The starting design is an antibody Fv that sits across helix and loop residues of its target, the acyl carrier protein of Thermonema. All structures and outcomes here are computed, so each verdict describes predicted interface quality, untested by experiment.

Target: MDEILQKLRDILSEKLGIQPSLVVPEAHLVKDLGIDSLDYIEIIMELEQVYNISIPETDSEHFRTVEDVMLYVYDKELKKTA

Starting design: VH: EVQLVESGGGLIQPGGSLRLSCVVSGFNIDGHQMSWIRQAPGKGLEWVSVIYSPRRIRYADSVKGRFTISRDSSQNTLYLQMNSLRAEDTAVYYCARMSGDEHAWGQGTLVTVSS VL: DIQMTQSPSPLSASVGDRVTITCQASQDILDDLNWYQQKPGKAPKLLIHDATNLQAGVPSRFSGSGSGTDFTFTISSLQPEDIATYYCQQDYSFPFTFGGGTKVEIK

The predicted pose of the binder on its target:
Amino acid sequence: MDEILQKLRDILSEKLGIQPSLVVPEAHLVKDLGIDSLDYIEIIMELEQVYNISIPETDSEHFRTVEDVMLYVYDKELKKTA
Amino acid sequence: EVQLVESGGGLIQPGGSLRLSCVVSGFNIDGHQMSWIRQAPGKGLEWVSVIYSPRRIRYADSVKGRFTISRDSSQNTLYLQMNSLRAEDTAVYYCARMSGDEHAWGQGTLVTVSS
Amino acid sequence: DIQMTQSPSPLSASVGDRVTITCQASQDILDDLNWYQQKPGKAPKLLIHDATNLQAGVPSRFSGSGSGTDFTFTISSLQPEDIATYYCQQDYSFPFTFGGGTKVEIK
């Protein structure tokens, strides 16, 4: 979980210029981080590439907080080892 | 002892410019999103702008292209540059930190745009 | 833009009354709804965030409920110091819009 959070901070900072200190699990993607629809697409693409996973729109449309993304990625990573 | 103190308000003619300042103490503005909210006399609240970082800024449509939000990290100060002012921009302007469960507001500074 | 409709406005009540203010969003905003109190000549003060979560130091007579499009703010027993204008605000999507406000007065 902490590794996923740090990776997400790196992605958001490097790709979108979001201050890493704003990226905490309870942060809302829109209101706390200022993410718009184009940013969202870029984040999803980067996560798919970094973790070698598929994130269909039907799953990603439910992401509201940083924790939502973290839990989703964590669950996908667990299923690879199951 | 979190304090946000706005200044720079005043009377200006339409088409003029003003720069508002918000001096912050008690926290570092770089670690938080910072906002400007305005309230026309006797009216409700209207969100104006937010800055998350120098590359991540949002504006209300009514001010887009005329107003610029910025900050100076070394002075812990938030700014609002207001150009091409109109009568409908007349309001008290508040500086605010509006993070999830941590909000702080200044006392406001009055901007009056009148001939 | 998401429009926020508050009612009633204005509202007159007696000390000790239960006061209820409603806020309706023009679309589903989940629980991304804040309630502010603004006293005359002062800046707004956040009372409730995420529809139901009371800010630290806010008296327990204040509460919020609802999700989706319909939200309710309640003062269980109105006190003289509660005379203020109350605003709801969505922070679901830009631009973050406020309701028109509800001015609460003592009869």
């Amino acid at each position: 979980m902490d590794e996923i959070l740090q990776k997400l901070r790196d992605i958001l900072s490097e790709k979108l210029g979001i201050q890493p200190s704003l990226v905490v699990p309870e942060a809302h993607l829109v209101k706390d981080l200022g993410i718009d629809s184009l940013d969202y697409i870029e984040i999803i693409m980067e996560l798919e590439q970094v973790y070698n996973i598929s994130i269909p729109e039907t799953d990603s449309e439910h992401f509201r907080t940083v924790e939502d993304v973290m839990l989703y990625v964590y669950d996908k990573e667990l299923k690879k080892t199951a | 002892e979190v304090q946000l103190v706005e200044s720079g308000g005043g009377l200006i003619q339409p088409g003029g410019s003003l720069r508002l300042s918000c001096v912050v103490s008690g926290f570092n503005i770089d670690g938080h999103q910072m906002s400007w909210i305005r309230q026309a006399p006797g009216k409700g609240l209207e969100w104006v702008s937010v800055i998350y970082s120098p590359r991540r800024i949002r504006y209300a449509d009514s001010v887009k292209g005329r107003f610029t939000i910025s900050r100076d990290s070394s002075q812990n100060t938030l700014y609002l540059q207001m150009n091409s002012l109109r009568a409908e921009d007349t309001a008290v302007y508040y500086c605010a930190r509006m993070s999830g469960d941590e909000h702080a507001w200044g006392q406001g500074t009055l901007v009056t745009v009148s001939s | 833009d998401i429009q926020m409709t508050q009612s009633p406005s204005p509202l007159s009540a007696s000390v000790g009354d239960r006061v209820t203010i409603t806020c309706q969003a023009s679309q589903d905003i989940l629980d991304d709804l804040n309630w502010y109190q603004q006293k005359p000549g002062k800046a707004p003060k956040l009372l409730i965030h995420d529809a139901t979560n009371l800010q630290a130091g806010v008296p327990s007579r204040f509460s919020g409920s609802g999700s989706g499009t319909d939200f309710t703010f309640t003062i269980s027993s109105l006190q003289p110091e509660d005379i203020a204008t109350y605003y709801c605000q969505q922070d679901y999507s830009f631009p973050f819009t406020f309701g028109g406000g509800t001015k609460v007065e003592i009869k």

Numbering is sequential along each chain. Antibody residues are marked VH or VL, and all others belong to the target.

VL Asp32, VL Asp50 and VL Asp91 form salt bridges with target Lys31, and VL Asp32 also pairs with Arg64. In CDR-H2, VH Tyr52 lies against Leu22 and the stretch from Lys31 to Gly34, while VH Arg56 pairs with Asp39 and VH Arg58 with Asp36 and Asp39. Each step mutates the best design so far, called the parent.

## Step 1

What does VL D31Y, in CDR-L1, do?

Result: The predicted effect is neutral, and the parent stays. The aspartate has no stable target contact, whereas the tyrosine rests against Arg64. Elsewhere, VH Tyr52 loses contact with Leu22.

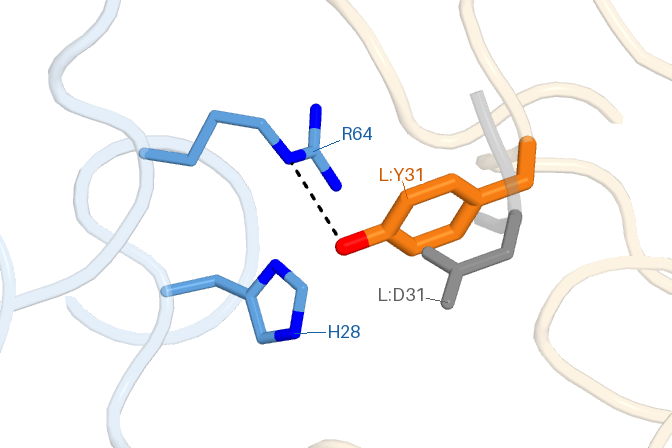
VL D31Y near target His28 and Arg64, with the old side chain gray, the new one orange and target residues blue. The close-ups each come from a single predicted structure, whose polar contacts are dashed; some don't hold up in repeat predictions, and the text doesn't count them.

## Step 2

How do VH G100S in CDR-H3 and VL F94Y in CDR-L3 fare together?

Result: The prediction hardly moves, so neither is kept. The serine retains glycine's backbone hydrogen bond to target Asp32, adds another to that residue and packs against Lys31. The tyrosine, however, only grazes Gly34, where phenylalanine packs. Gains and losses may cancel.

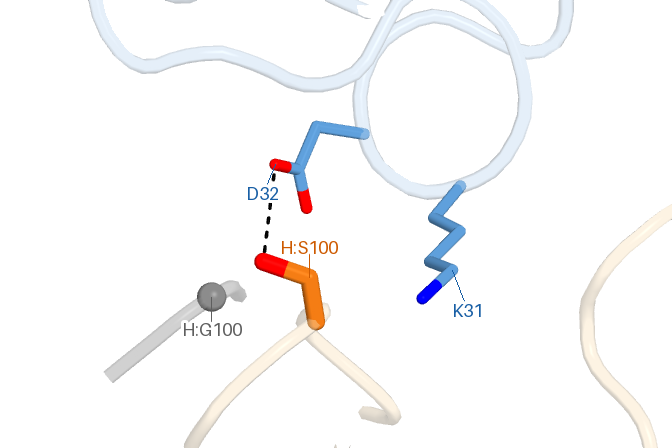
VH G100S with target Lys31 and Asp32.

## Step 3

What happens when VH Y52F accompanies VL D31Y?

Result: The predicted effect is negligible, and the parent stands. Without its hydroxyl, VH residue 52 loses its hydrogen bond to the Lys31 backbone and its Leu22 contact, but still covers Lys31 through Gly34. VL Tyr31 gains a hydrogen bond to Arg64.

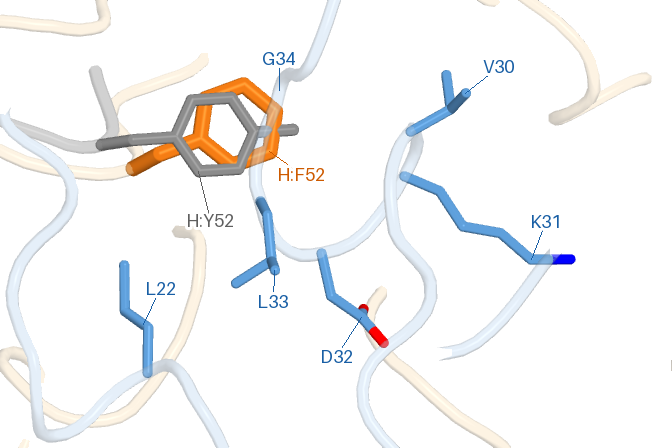
VH Y52F with target Leu22 and Val30 through Gly34.

## Step 4

What follows from combining VH D30N in CDR-H1, VH G100S and VL L30I in CDR-L1?

Result: The predicted effect is positive, and all three carry forward. VH Asn30 makes a backbone hydrogen bond to Gln19, which the aspartate only brushes. VH Ser100 again adds Lys31 packing and a hydrogen bond to target Asp32, while VL Ile30 meets Arg64 as leucine does. The new hydrogen bonds plausibly help, though no mutation is isolated.

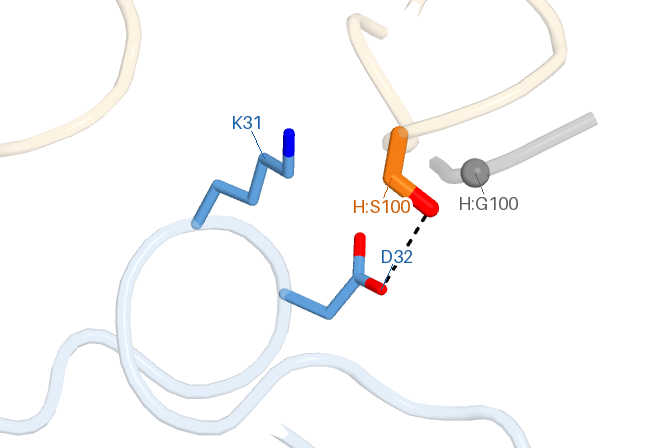
VH G100S beside target Lys31 and Asp32.

## Step 5

What does VL F94Y do alone?

Result: Its predicted effect is neutral, so it is set aside. The ring gives up packing on Gly34 and only skims Val30 and Lys31. Meanwhile, VH Tyr52 gains a hydrogen bond to the Val30 backbone and VH Arg56 stops packing against Leu16.

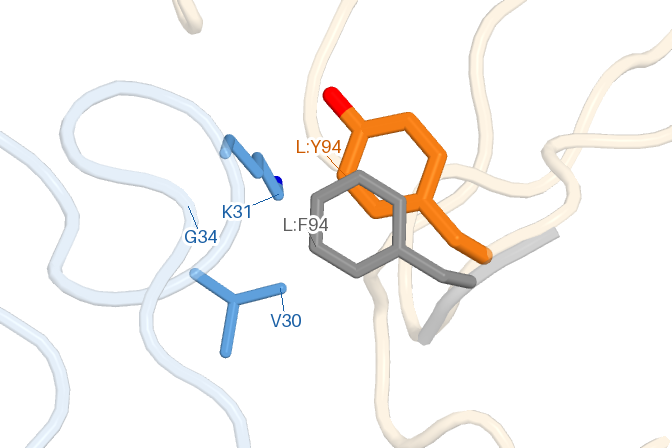
VL F94Y with target Val30, Lys31 and Gly34.

## Step 6

How does VH G31S, in CDR-H1, fare alongside VL D31Y?

Result: The pair has a positive predicted effect and joins the parent. VL Asp31, which by now forms a salt bridge with Arg64, gives way to a tyrosine that both hydrogen-bonds to and packs against it. VH Ser31, like glycine, scarcely meets Ser21 and Leu22, but VH Asn30 gains a backbone hydrogen bond to Ser21 and VH Ser53 packs against Gln19. Either mutation, or both, could be responsible.

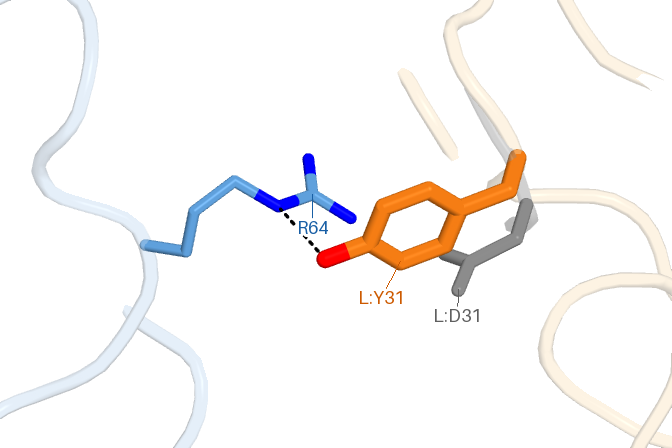
VL D31Y with target Arg64.

## Step 7

What comes of pairing VH Y52F with VL F94Y?

Result: The predicted effect is positive, and both are kept. VH Phe52 still covers target Asp32, Leu33 and Gly34 but cannot hydrogen-bond to the Lys31 backbone. VL Tyr94 now makes that bond, in place of phenylalanine's packing on Gly34. One hydroxyl seems to take over from the other, which could explain why neither mutation helps in earlier steps.

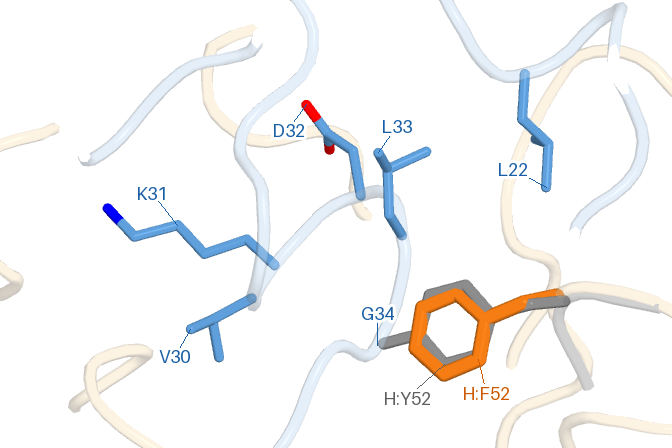
VH Y52F beside target Leu22 and Val30 through Gly34.

## Step 8

What is the effect of VL D32T in CDR-L1 with VL D50T in CDR-L2?

Result: The predicted effect is strongly negative, and the parent stays. Neither threonine holds a target contact, so two salt bridges to Lys31 and one to Arg64 vanish. These basic residues appear to need acidic partners, although the cost cannot be divided between the mutations.

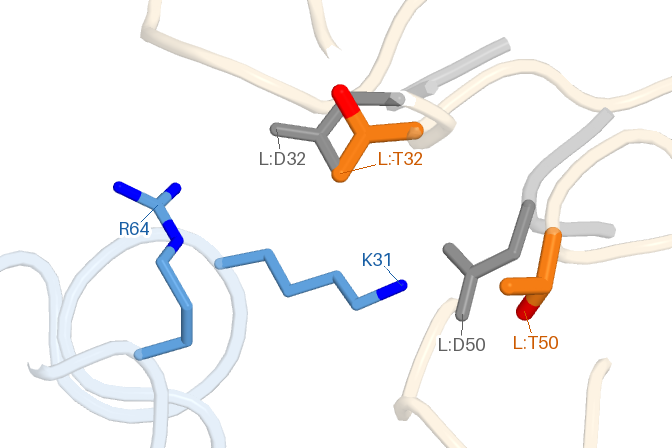
VL D32T and VL D50T with target Lys31 and Arg64.

## Step 9

How does the design respond to VH S99R, in CDR-H3?

Result: The mutation is dropped, with a large negative predicted effect. Serine and arginine alike only brush target Asp32, and the contacts do not explain the loss. A long, charged side chain may fit this loop poorly.

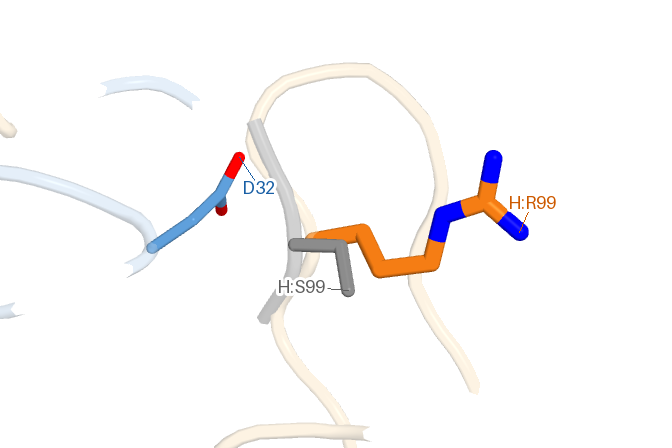
VH S99R with target Asp32.

## Step 10

What do VL Y31S and VL F96W, the latter in CDR-L3, do together?

Result: Their predicted effect is negative, so neither is kept. The serine loses tyrosine's packing and hydrogen bond with Arg64. Tryptophan meets Lys31 as phenylalanine does, but VL Tyr94 loses its bond to the Lys31 backbone. Shorter reach at one site and added bulk at the other may both contribute.

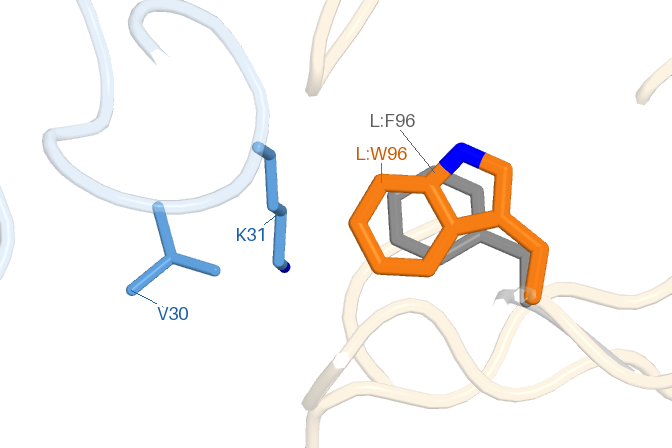
VL F96W with target Val30 and Lys31.

## Step 11

What does VH S100Y do?

Result: The predicted effect is negative, and serine stays. Tyrosine keeps the Lys31 packing and the backbone hydrogen bond to target Asp32, and also reaches His28. It loses serine's side-chain bond to that aspartate, which may be worth more than the extra packing.

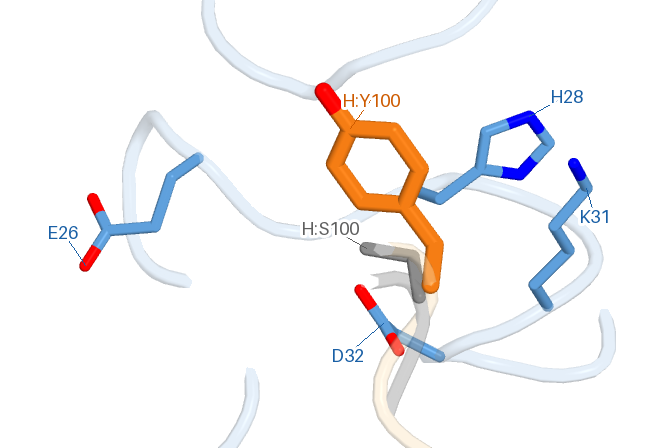
VH S100Y with target Glu26, His28, Lys31 and Asp32.

## Step 12

How do VH R58S in CDR-H2 and VL D91T in CDR-L3 fare?

Result: A strongly negative predicted effect leaves the parent in place. The mutant cannot be placed reliably on the target, so its contacts are unknown. In the parent, VH Arg58 bonds to Asp36 and the Gly34 backbone, and VL Asp91 pairs with Lys31. Removing both charges probably weakens two anchors at once.

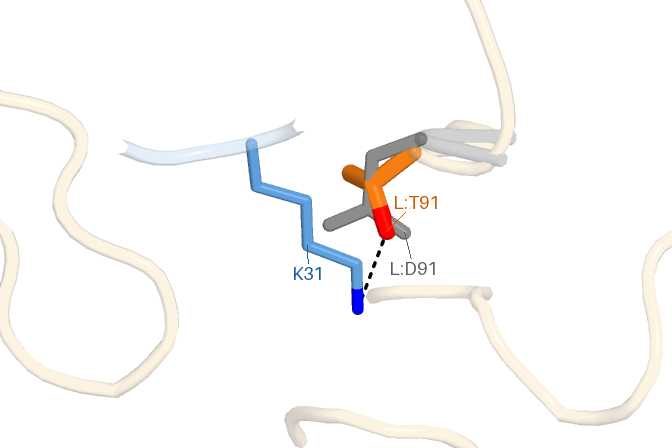
VL D91T with target Lys31.

## Step 13

What happens with VH S31R plus VL D32E?

Result: The predicted effect is negative, and both are discarded. VH Arg31 stays as marginal to Ser21 and Leu22 as serine. VL Glu32 keeps both salt bridges and adds a hydrogen bond to His28, but VL Tyr31 loses its hold on Arg64. The longer acid may disturb its neighbor, though the new arginine could also be at fault.

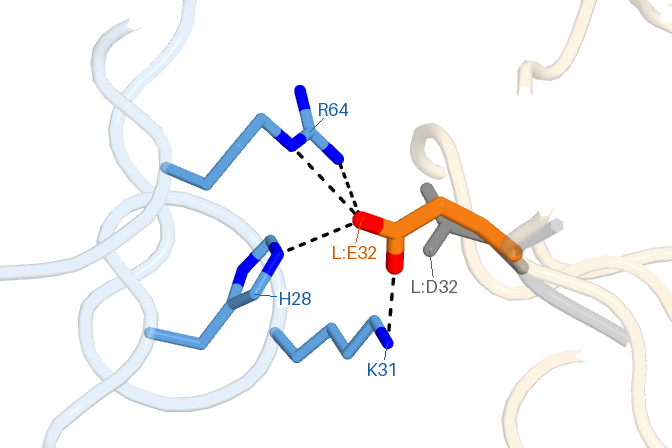
VL D32E with target His28, Lys31 and Arg64.

## Step 14

What is the effect of VH F52V?

Result: The predicted effect is sharply negative, so phenylalanine remains. The ring covers target Asp32, Leu33 and Gly34, whereas valine reaches only Leu33. VL Tyr94 and VL Phe96 also lose their Lys31 contacts, suggesting that a broad aromatic face here helps seat the surrounding loops.

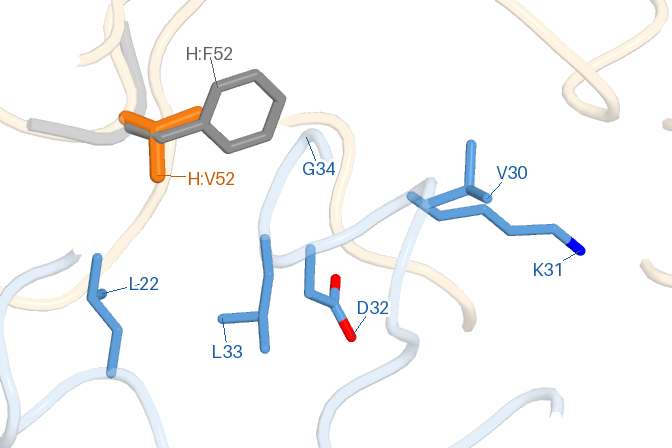
VH F52V with target Leu22 and Val30 through Gly34.

## Step 15

What follows from combining VH R56Y in CDR-H2, VL D32G and VL D91Y?

Result: The trio has a large negative predicted effect and is dropped. No dependable binding arrangement emerges. The replaced residues supply the parent with salt bridges to Asp39, Lys31 and Arg64, so lost charge pairing is a likely cause, with no single mutation identifiable as the culprit.

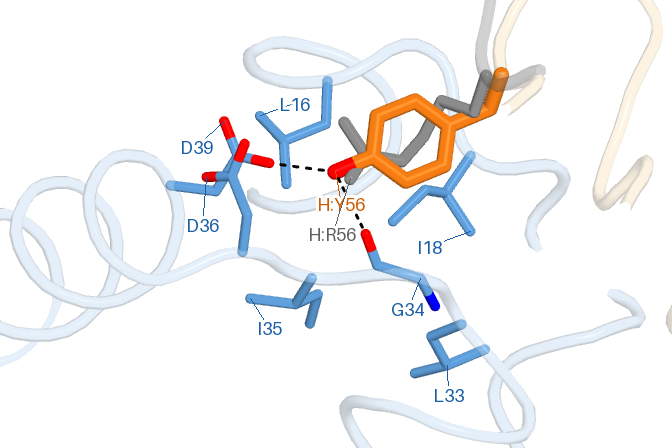
VH R56Y with target Leu16, Ile18, Leu33 through Asp36, and Asp39.

## Step 16

How does VH M98L, in CDR-H3, fare?

Result: The predicted effect is positive, and leucine is kept. Neither residue makes a lasting target contact, and VL Tyr31 even loses its hydrogen bond to Arg64, so the contacts do not account for the gain. Leucine might support the loop better from within.

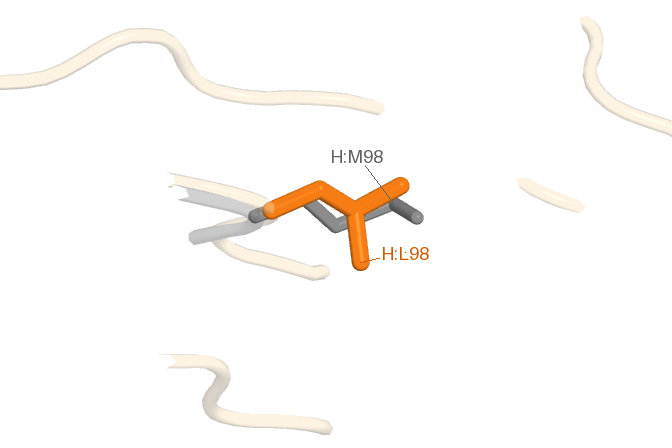
VH M98L, with no target residue close enough to draw.

## Step 17

What does VL Y92F, in CDR-L3, do?

Result: The prediction is essentially unchanged, and the parent stays. Both rings only graze Val30, so the hydroxyl appears to matter little.

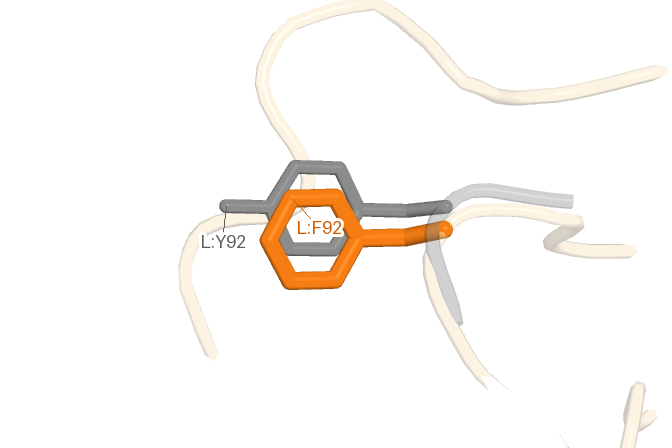
VL Y92F, with no target residue near enough to show.

## What the predictions favor

The best design is the one from step 16, with a predicted interface far better than the starting one, though modelled with only moderate confidence. It carries VH D30N, G31S, Y52F, M98L and G100S, and VL L30I, D31Y and F94Y.

Final design: VH: EVQLVESGGGLIQPGGSLRLSCVVSGFNINSHQMSWIRQAPGKGLEWVSVIFSPRRIRYADSVKGRFTISRDSSQNTLYLQMNSLRAEDTAVYYCARLSSDEHAWGQGTLVTVSS VL: DIQMTQSPSPLSASVGDRVTITCQASQDIIYDLNWYQQKPGKAPKLLIHDATNLQAGVPSRFSGSGSGTDFTFTISSLQPEDIATYYCQQDYSYPFTFGGGTKVEIK

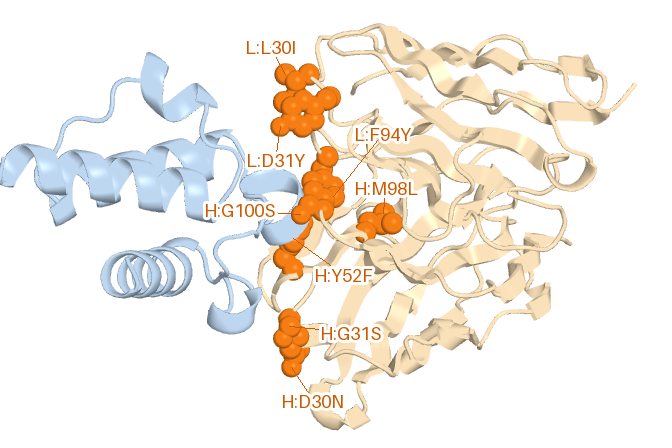
The final complex, with the target pale blue, the binder pale orange and side chains that differ from the start as orange spheres.

The predictions favor matching charges at two patches. Aspartates at VL 32, 50 and 91 surround target Lys31, with VL Asp32 also reaching Arg64, while arginines at VH 56 and 58 meet Asp39 and Asp36.

They also favor an aromatic ring at VH 52 over target Asp32 through Gly34, preferably phenylalanine paired with VL Tyr94, which bonds to the Lys31 backbone. A small hydrogen-bonding serine suits VH 100, and leucine suits VH 98. VH Asn30, VH Ser31, VL Ile30 and VL Tyr31 are supported only in combination.

The changes to avoid are stripping the paired charges, shrinking VH 52 to valine, and placing arginine at VH 99 or tyrosine at VH 100. VL Y31S with VL F96W, and VH S31R with VL D32E, are also disfavored as pairs.